# Designing a minibinder against levansucrase

The target is levansucrase from Micromonosporaceae, possibly a single domain of it.

Target sequence: MISVDAYLDVVRQRLVADGCAVTEESVGSTSAVVGYRAQTRALTRMHIFTVAAPADRVDEAVLREFVDAVVNLGLARKGQWRGMQSGVIVLPVLVTTTAEAGATALTQKAYRLNLAGFAALAQPAVVDVTAGRVWTFRGTRLWGYAYNSLIKKKYATYLPEPSTALN

The starting binder has 69 residues and forms two helices joined by a loop: NRAAERAVDRYYQGLKNEAEEYFGRRYRAIKRRPSKDTKRRIARLGAAMDRYMARLFRRRYREKEAVRQ

The site considered here comprises target residues L115, F118 and Y145 in helices, and R112, N114, T140, L142 and W143 in loops. All structures and outcomes below come from computation, and no binding is measured. A script chooses the replacements. Each variant is built on the best design so far, initially the starting binder, and compared with it. Replacements always refer to binder residues.

## Variant 1

Problem: The starting binder has no reliable placement on the target, so its contacts are unknown. After A43W, M49L and F57V in helix 2, is it predicted to attach better?

Solution: No, it is predicted to attach less well. Its placement stays uncertain, so contacts cannot explain why.

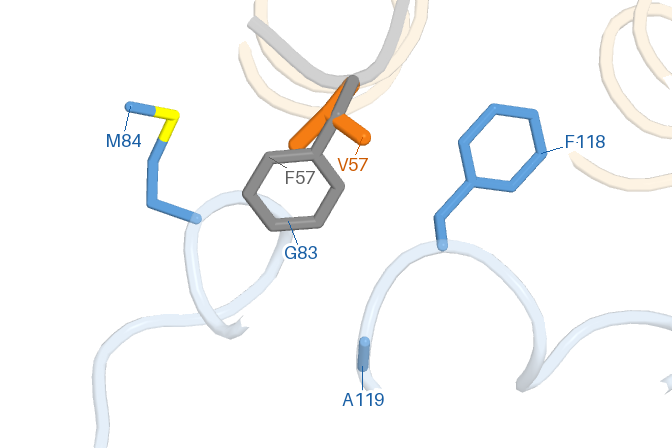
Binder F57V with target G83, M84, F118 and A119; in the close-ups, old side chains are gray, new ones orange and target residues blue. Dashes in these pictures mark polar contacts in a single prediction; the discussion ignores those that don't recur across predictions.

## Variant 2

Problem: Good or bad for predicted binding: D9K and F23L in helix 1 with K39R in helix 2, all at positions without known contacts?

Solution: Bad, in the prediction. The variant gains positive charge and loses an aromatic ring, but no dependable complex emerges to show which matters.

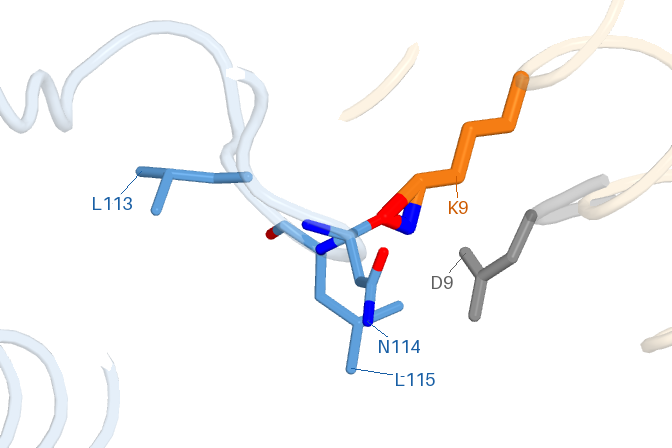
Binder D9K with target L113, N114 and L115, the old binder superimposed on the new pose.

## Variant 3

Problem: N17K and Y27G lie in helix 1 and R60L in helix 2, again with no known contacts. How do they alter the modelled interaction?

Solution: The predicted interaction is diminished, and the pose remains unresolved. Glycine tends to destabilize helices, which may contribute.

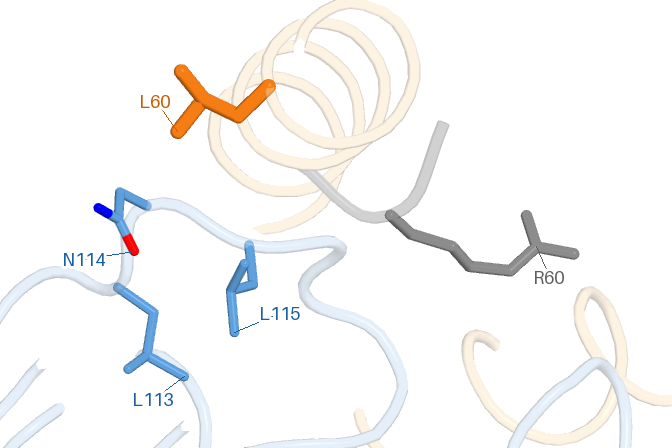
Binder R60L with target L113, N114 and L115, the old binder superimposed on the new pose.

## Variant 4

Problem: Do E20I in helix 1 and D50S and F57Y in helix 2, whose partners are unknown, leave predicted binding better or worse?

Solution: Worse, by the computation. Two acidic side chains are gone, but without a trustworthy pose the cause is unclear.

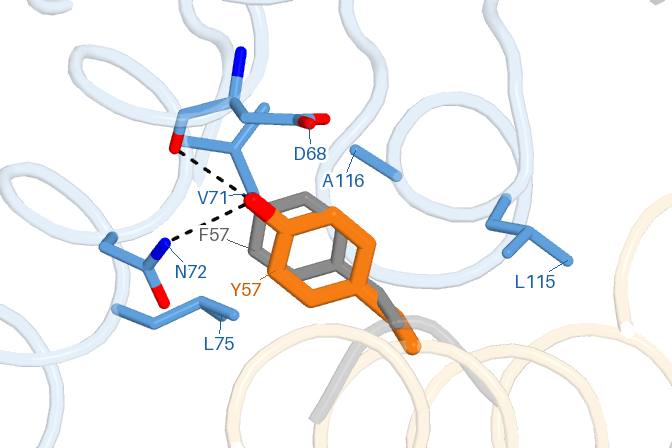
Binder F57Y with target D68, V71, N72, L75, L115 and A116, the old binder superimposed on the new pose.

## Variant 5

Problem: Y12H and K16S in helix 1 accompany D50Y in helix 2. None of the old residues has an established contact. Does predicted binding change at all?

Solution: Yes, it is predicted to weaken. The binder finds no clear position, so there are no contacts to interpret.

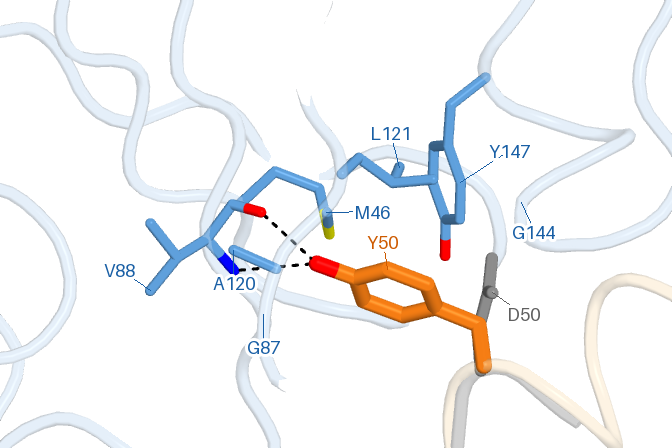
Binder D50Y with target M46, V88, L121 and Y147, the old binder superimposed on the new pose.

## Variant 6

Problem: After K16L in helix 1, S35D in the loop and G46V in helix 2, also positions without known partners, is the binder predicted to attach better?

Solution: Yes, it is predicted to attach better, and it now takes a definite pose. L16 rests against target L115 and V46 against target Y145, while D35 has no consistent partner. New hydrophobic surface on both helices plausibly anchors the binder. All three replacements carry forward.

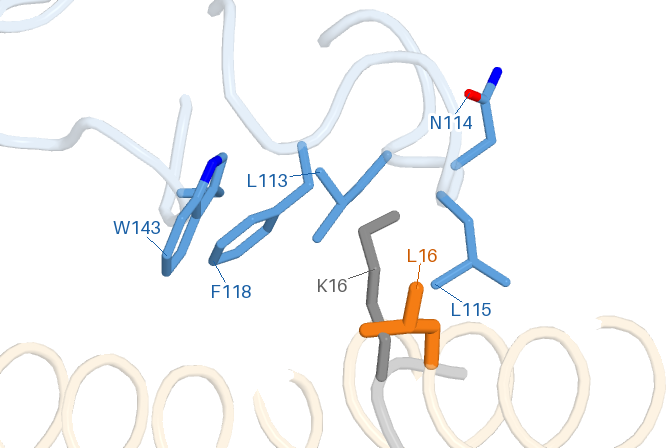
Binder K16L with target L113, N114, L115, F118 and W143.

## Variant 7

Problem: In helix 1, E20 and E21 form salt bridges with target R112, and E20 also packs against target L113 and hydrogen-bonds to its backbone. In helix 2, M49 contacts target L142 and W143. Good or bad for predicted binding: E20M, E21F and M49F?

Solution: Bad, in the model, and the pose becomes uncertain. Neither methionine nor phenylalanine can balance the charge of R112, a likely cost. The stiffer ring at 49 may also fit poorly.

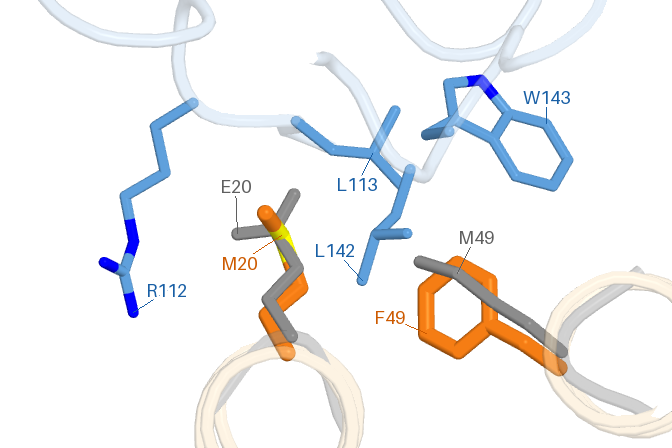
Binder E20M and M49F with target R112, L113, L142 and W143, the variant superimposed on the earlier pose.

## Variant 8

Problem: In helix 1, L16 contacts target L115, N17 packs against and hydrogen-bonds to target R112, and E21 pairs with that arginine's charge. How do L16V, N17A and E21S alter the modelled interaction?

Solution: The predicted interaction is diminished. V16 meets target F118 instead, A17 only grazes R112, and S21 has no lasting contact. Binder Q13 and E20 also lose hydrogen bonds to the target backbone. The shorter side chains probably leave R112 poorly held.

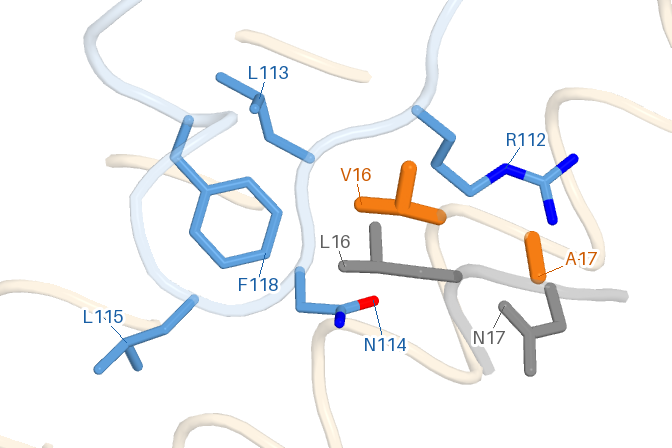
Binder L16V and N17A with target R112, L113, N114, L115 and F118.

## Variant 9

Problem: In helix 1, Q13 contacts target N114 and hydrogen-bonds to the L115 backbone, while G24 hardly reaches target L142. R60 in helix 2 lies against L115. Do Q13D, G24M and R60Q leave predicted binding better or worse?

Solution: Better, by the computation. D13 forms a salt bridge with target R112, M24 packs against L142, and Q60 only brushes N114 and L115. Binder D50, F57 and K64 gain contacts with target W143, G117 and L115 respectively, while L16 leaves L115 and E20 leaves target L113. Charge pairing and added packing probably outweigh those losses. All three replacements are kept.

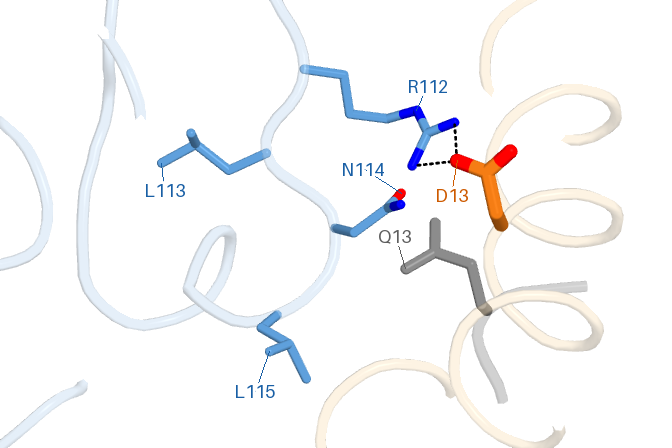
Binder Q13D with target R112, L113, N114 and L115.

## Variant 10

Problem: In helix 1, D13 pairs with target R112 and F23 skims target L142. K64 in helix 2 contacts target L115. Do D13A, F23W and K64Y change predicted binding at all?

Solution: Yes, they are predicted to weaken it. A13 scarcely reaches R112, W23 gains no real grip on L142, and Y64 has no stable partner. The missing salt bridge is a likely cause, though it is not tested alone.

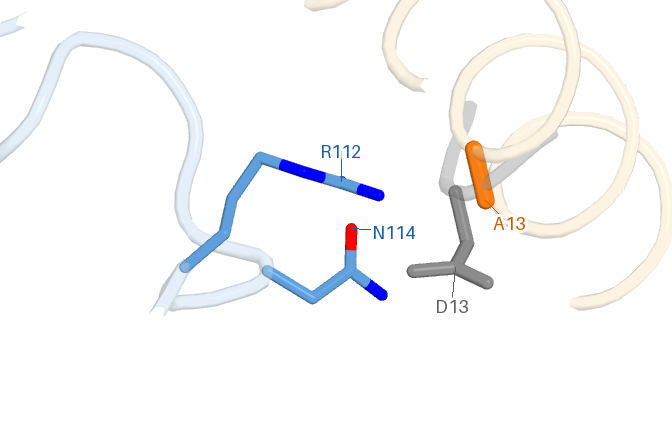
Binder D13A with target R112 and N114.

## Variant 11

Problem: L16 in helix 1 now lies against target R112. In helix 2, M53 contacts target W143, and A54 lightly touches F118 and W143. After L16Y, M53V and A54M, is the binder predicted to attach better?

Solution: No, it is predicted to attach less well. V53 keeps W143 and M54 reaches target M84 and W143, but Y16 largely loses R112. Binder F57 and K64 also lose target G117 and L115 respectively. The altered bulk may shift how the helices sit.

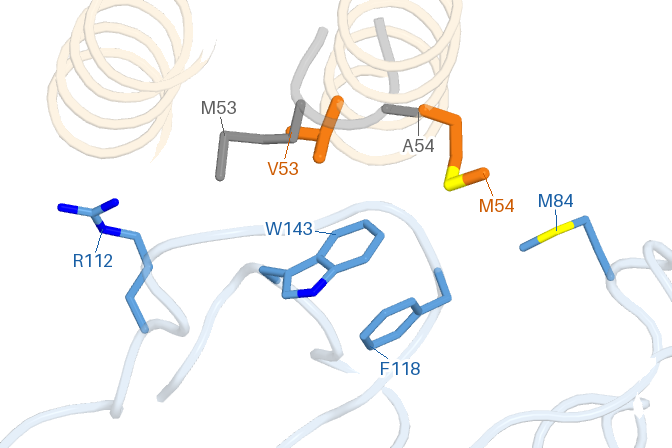
Binder A54M and M53V with target M84, R112, F118 and W143.

## Variant 12

Problem: L16 and E20 in helix 1 pack against target R112, E20 adding a salt bridge. M49 in helix 2 contacts target L142 and W143. Good or bad for predicted binding: L16P, E20P and M49L?

Solution: Very bad, in the prediction, with no reliable pose left. Proline lacks the backbone hydrogen a helix needs, so two of them probably distort helix 1. The acid at 20 is lost too, and the effect of M49L cannot be separated.

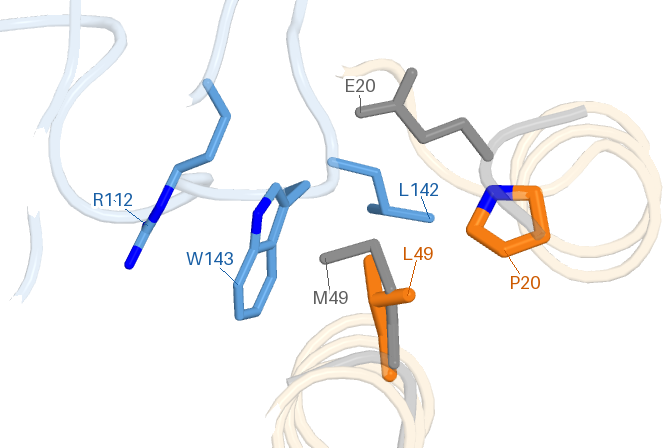
Binder M49L and E20P with target R112, L142 and W143.

## Variant 13

Problem: In helix 1, N17 hydrogen-bonds to target R112 and Y22 has no regular partner. D50 in helix 2 lies against target W143. How do N17D, Y22W and D50T alter the modelled interaction?

Solution: The predicted interaction is enhanced. D17 makes a salt bridge with R112, T50 keeps W143, and W22 remains unengaged. Binder F23 now packs against target T140, L142 and Y145, while M24 and Y27 leave L142 and M49 leaves W143. Another acid plausibly suits the arginine, and uncharged threonine may suit the tryptophan ring. All three replacements carry forward.

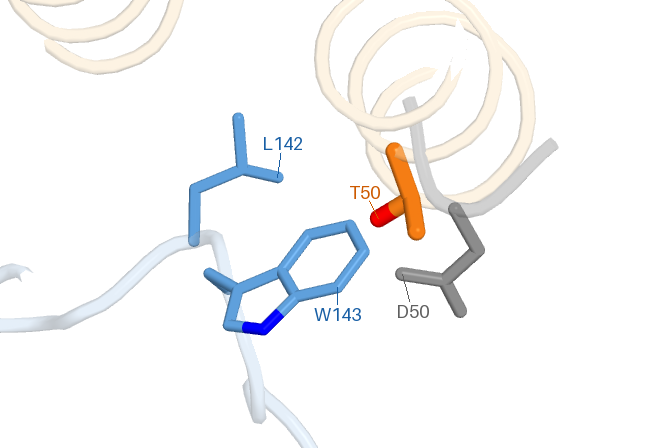
Binder D50T with target L142 and W143.

## Variant 14

Problem: In helix 1, D13 holds target R112 through a salt bridge and a backbone hydrogen bond, and L16 packs against it. T50 in helix 2 contacts target W143. Do D13Q, L16K and T50K leave predicted binding better or worse?

Solution: Far worse, by the computation, and the placement is no longer dependable. Removing an acid and putting lysine beside R112 probably trades attraction for repulsion. K50 also brings a long, charged side chain to the position by W143.

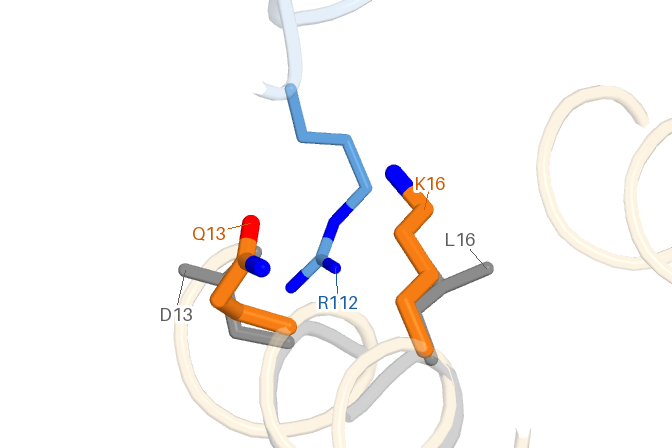
Binder D13Q and L16K with target R112, the variant superimposed on the earlier pose.

## Variant 15

Problem: In helix 2, R58 just grazes target F118, while Y61 and E65 make no persistent contact. Do R58M, Y61E and E65R change predicted binding at all?

Solution: Yes, they are predicted to strengthen it. M58 and binder A54 now pack against F118, E61 rests on target L115, and R65 stays free. Flexible, nonpolar methionine plausibly covers the phenyl ring better than arginine does. All three replacements are kept.

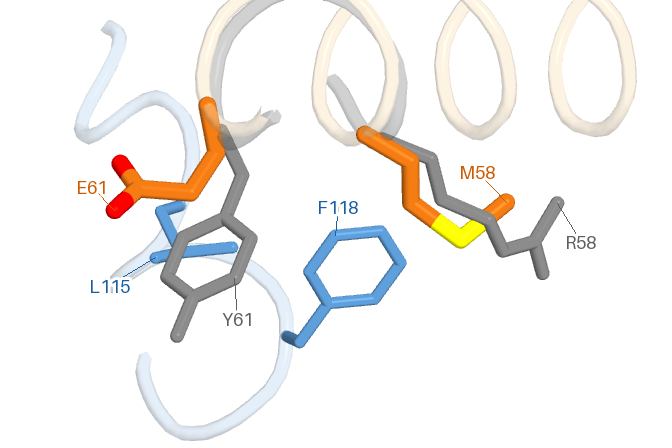
Binder Y61E and R58M with target L115 and F118.

## Variant 16

Problem: In helix 1, D13 pairs with target R112 and M24 now contacts target T140. M58 in helix 2 lies on target F118. After D13S, M24S and M58Y, is the binder predicted to attach better?

Solution: No, it is predicted to attach much less well. S13 hardly reaches R112, S24 only skims target L142, and Y58 has no steady partner. Binder Y27 regains L142 and M49 regains target W143, but F23 loses T140, L142 and Y145. Losing charge pairing and packing together probably explains the large drop.

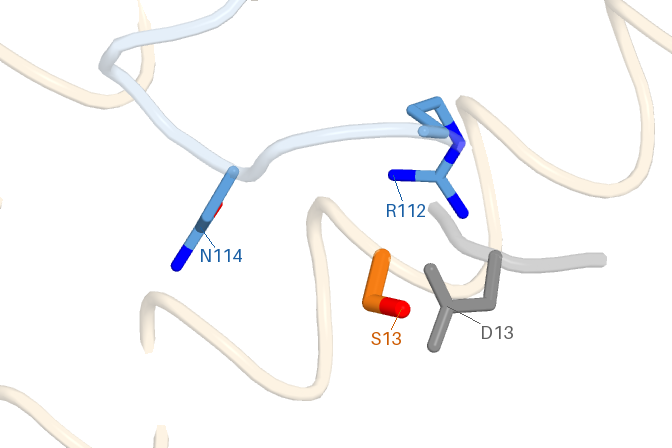
Binder D13S with target R112 and N114.

## Variant 17

Problem: In helix 1, D13 and D17 form salt bridges with target R112. Y27 packs against target T140 and Y145 and hydrogen-bonds to the latter. Good or bad for predicted binding: D13S, D17T and Y27K?

Solution: Very bad, in the model. S13 has little contact with R112, T17 offers it only a hydrogen bond, and K27 merely brushes T140 and Y145. Binder F23 loses T140, I42 loses Y145 and A54 loses target F118. Neutral hydroxyls seem poor substitutes for the acids, as does lysine for the aromatic ring.

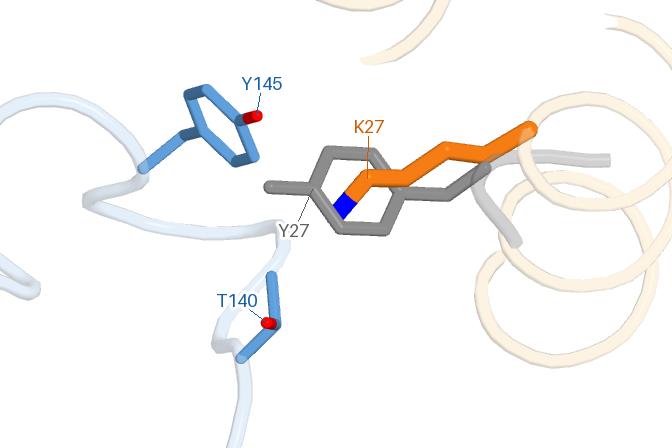
Binder Y27K with target T140 and Y145.

## Variant 18

Problem: F23 in helix 1 contacts target T140, L142 and Y145. In helix 2, T50 meets target W143, and F57 spans R112, N114, F118 and W143. How do F23I, T50L and F57M alter the modelled interaction?

Solution: The predicted interaction is greatly diminished, with no credible pose. The new residues are all hydrophobic, so shape probably matters. Isoleucine and methionine lack phenylalanine's broad, flat face, and leucine may crowd W143.

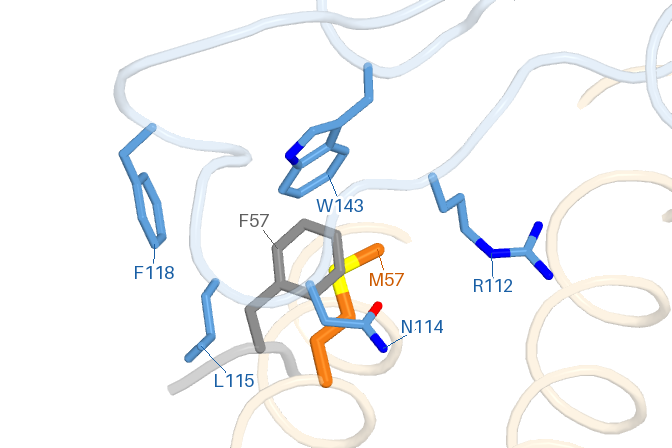
Binder F57M with target R112, N114, L115, F118 and W143.

## The best design

Variant 15 is the best overall, combining the replacements from variants 6, 9, 13 and 15. It is predicted to bind far better than the start, with a confidently modelled interface.

Final sequence: NRAAERAVDRYYDGLLDEAEEWFMRRYRAIKRRPDKDTKRRIARLVAAMTRYMARLFMRQEREKRAVRQ

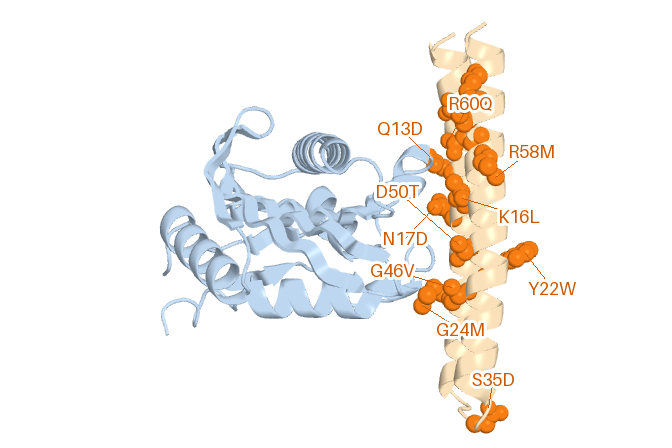
The whole final complex, with the target pale blue, the binder pale orange and side chains that differ from the start as orange spheres.

## What this target wants

Replacements come in groups, so the role of any single position is an inference. Around target R112, the predictions favor acids at binder positions 13, 17 and 20, with leucine at 16 packing alongside. Every variant that removes one of these acids fares worse.

Against target T140, L142 and Y145, they favor aromatic F23 and Y27, supported by nonpolar M24, I42, V46 and M49. Against target W143 and F118, they favor compact T50 and A54, methionines at 53 and 58, and F57, whose ring also reaches R112 and N114. Binder Q60 hydrogen-bonds to target N114, and E61 packs against target L115.

The predictions argue against neutralizing the acids, placing positive charge beside R112, putting proline in helix 1, or exchanging F23, Y27 and F57 for non-aromatic residues. Extra bulk alone brings no predicted benefit: the favored designs match both the charge and the shape of the site.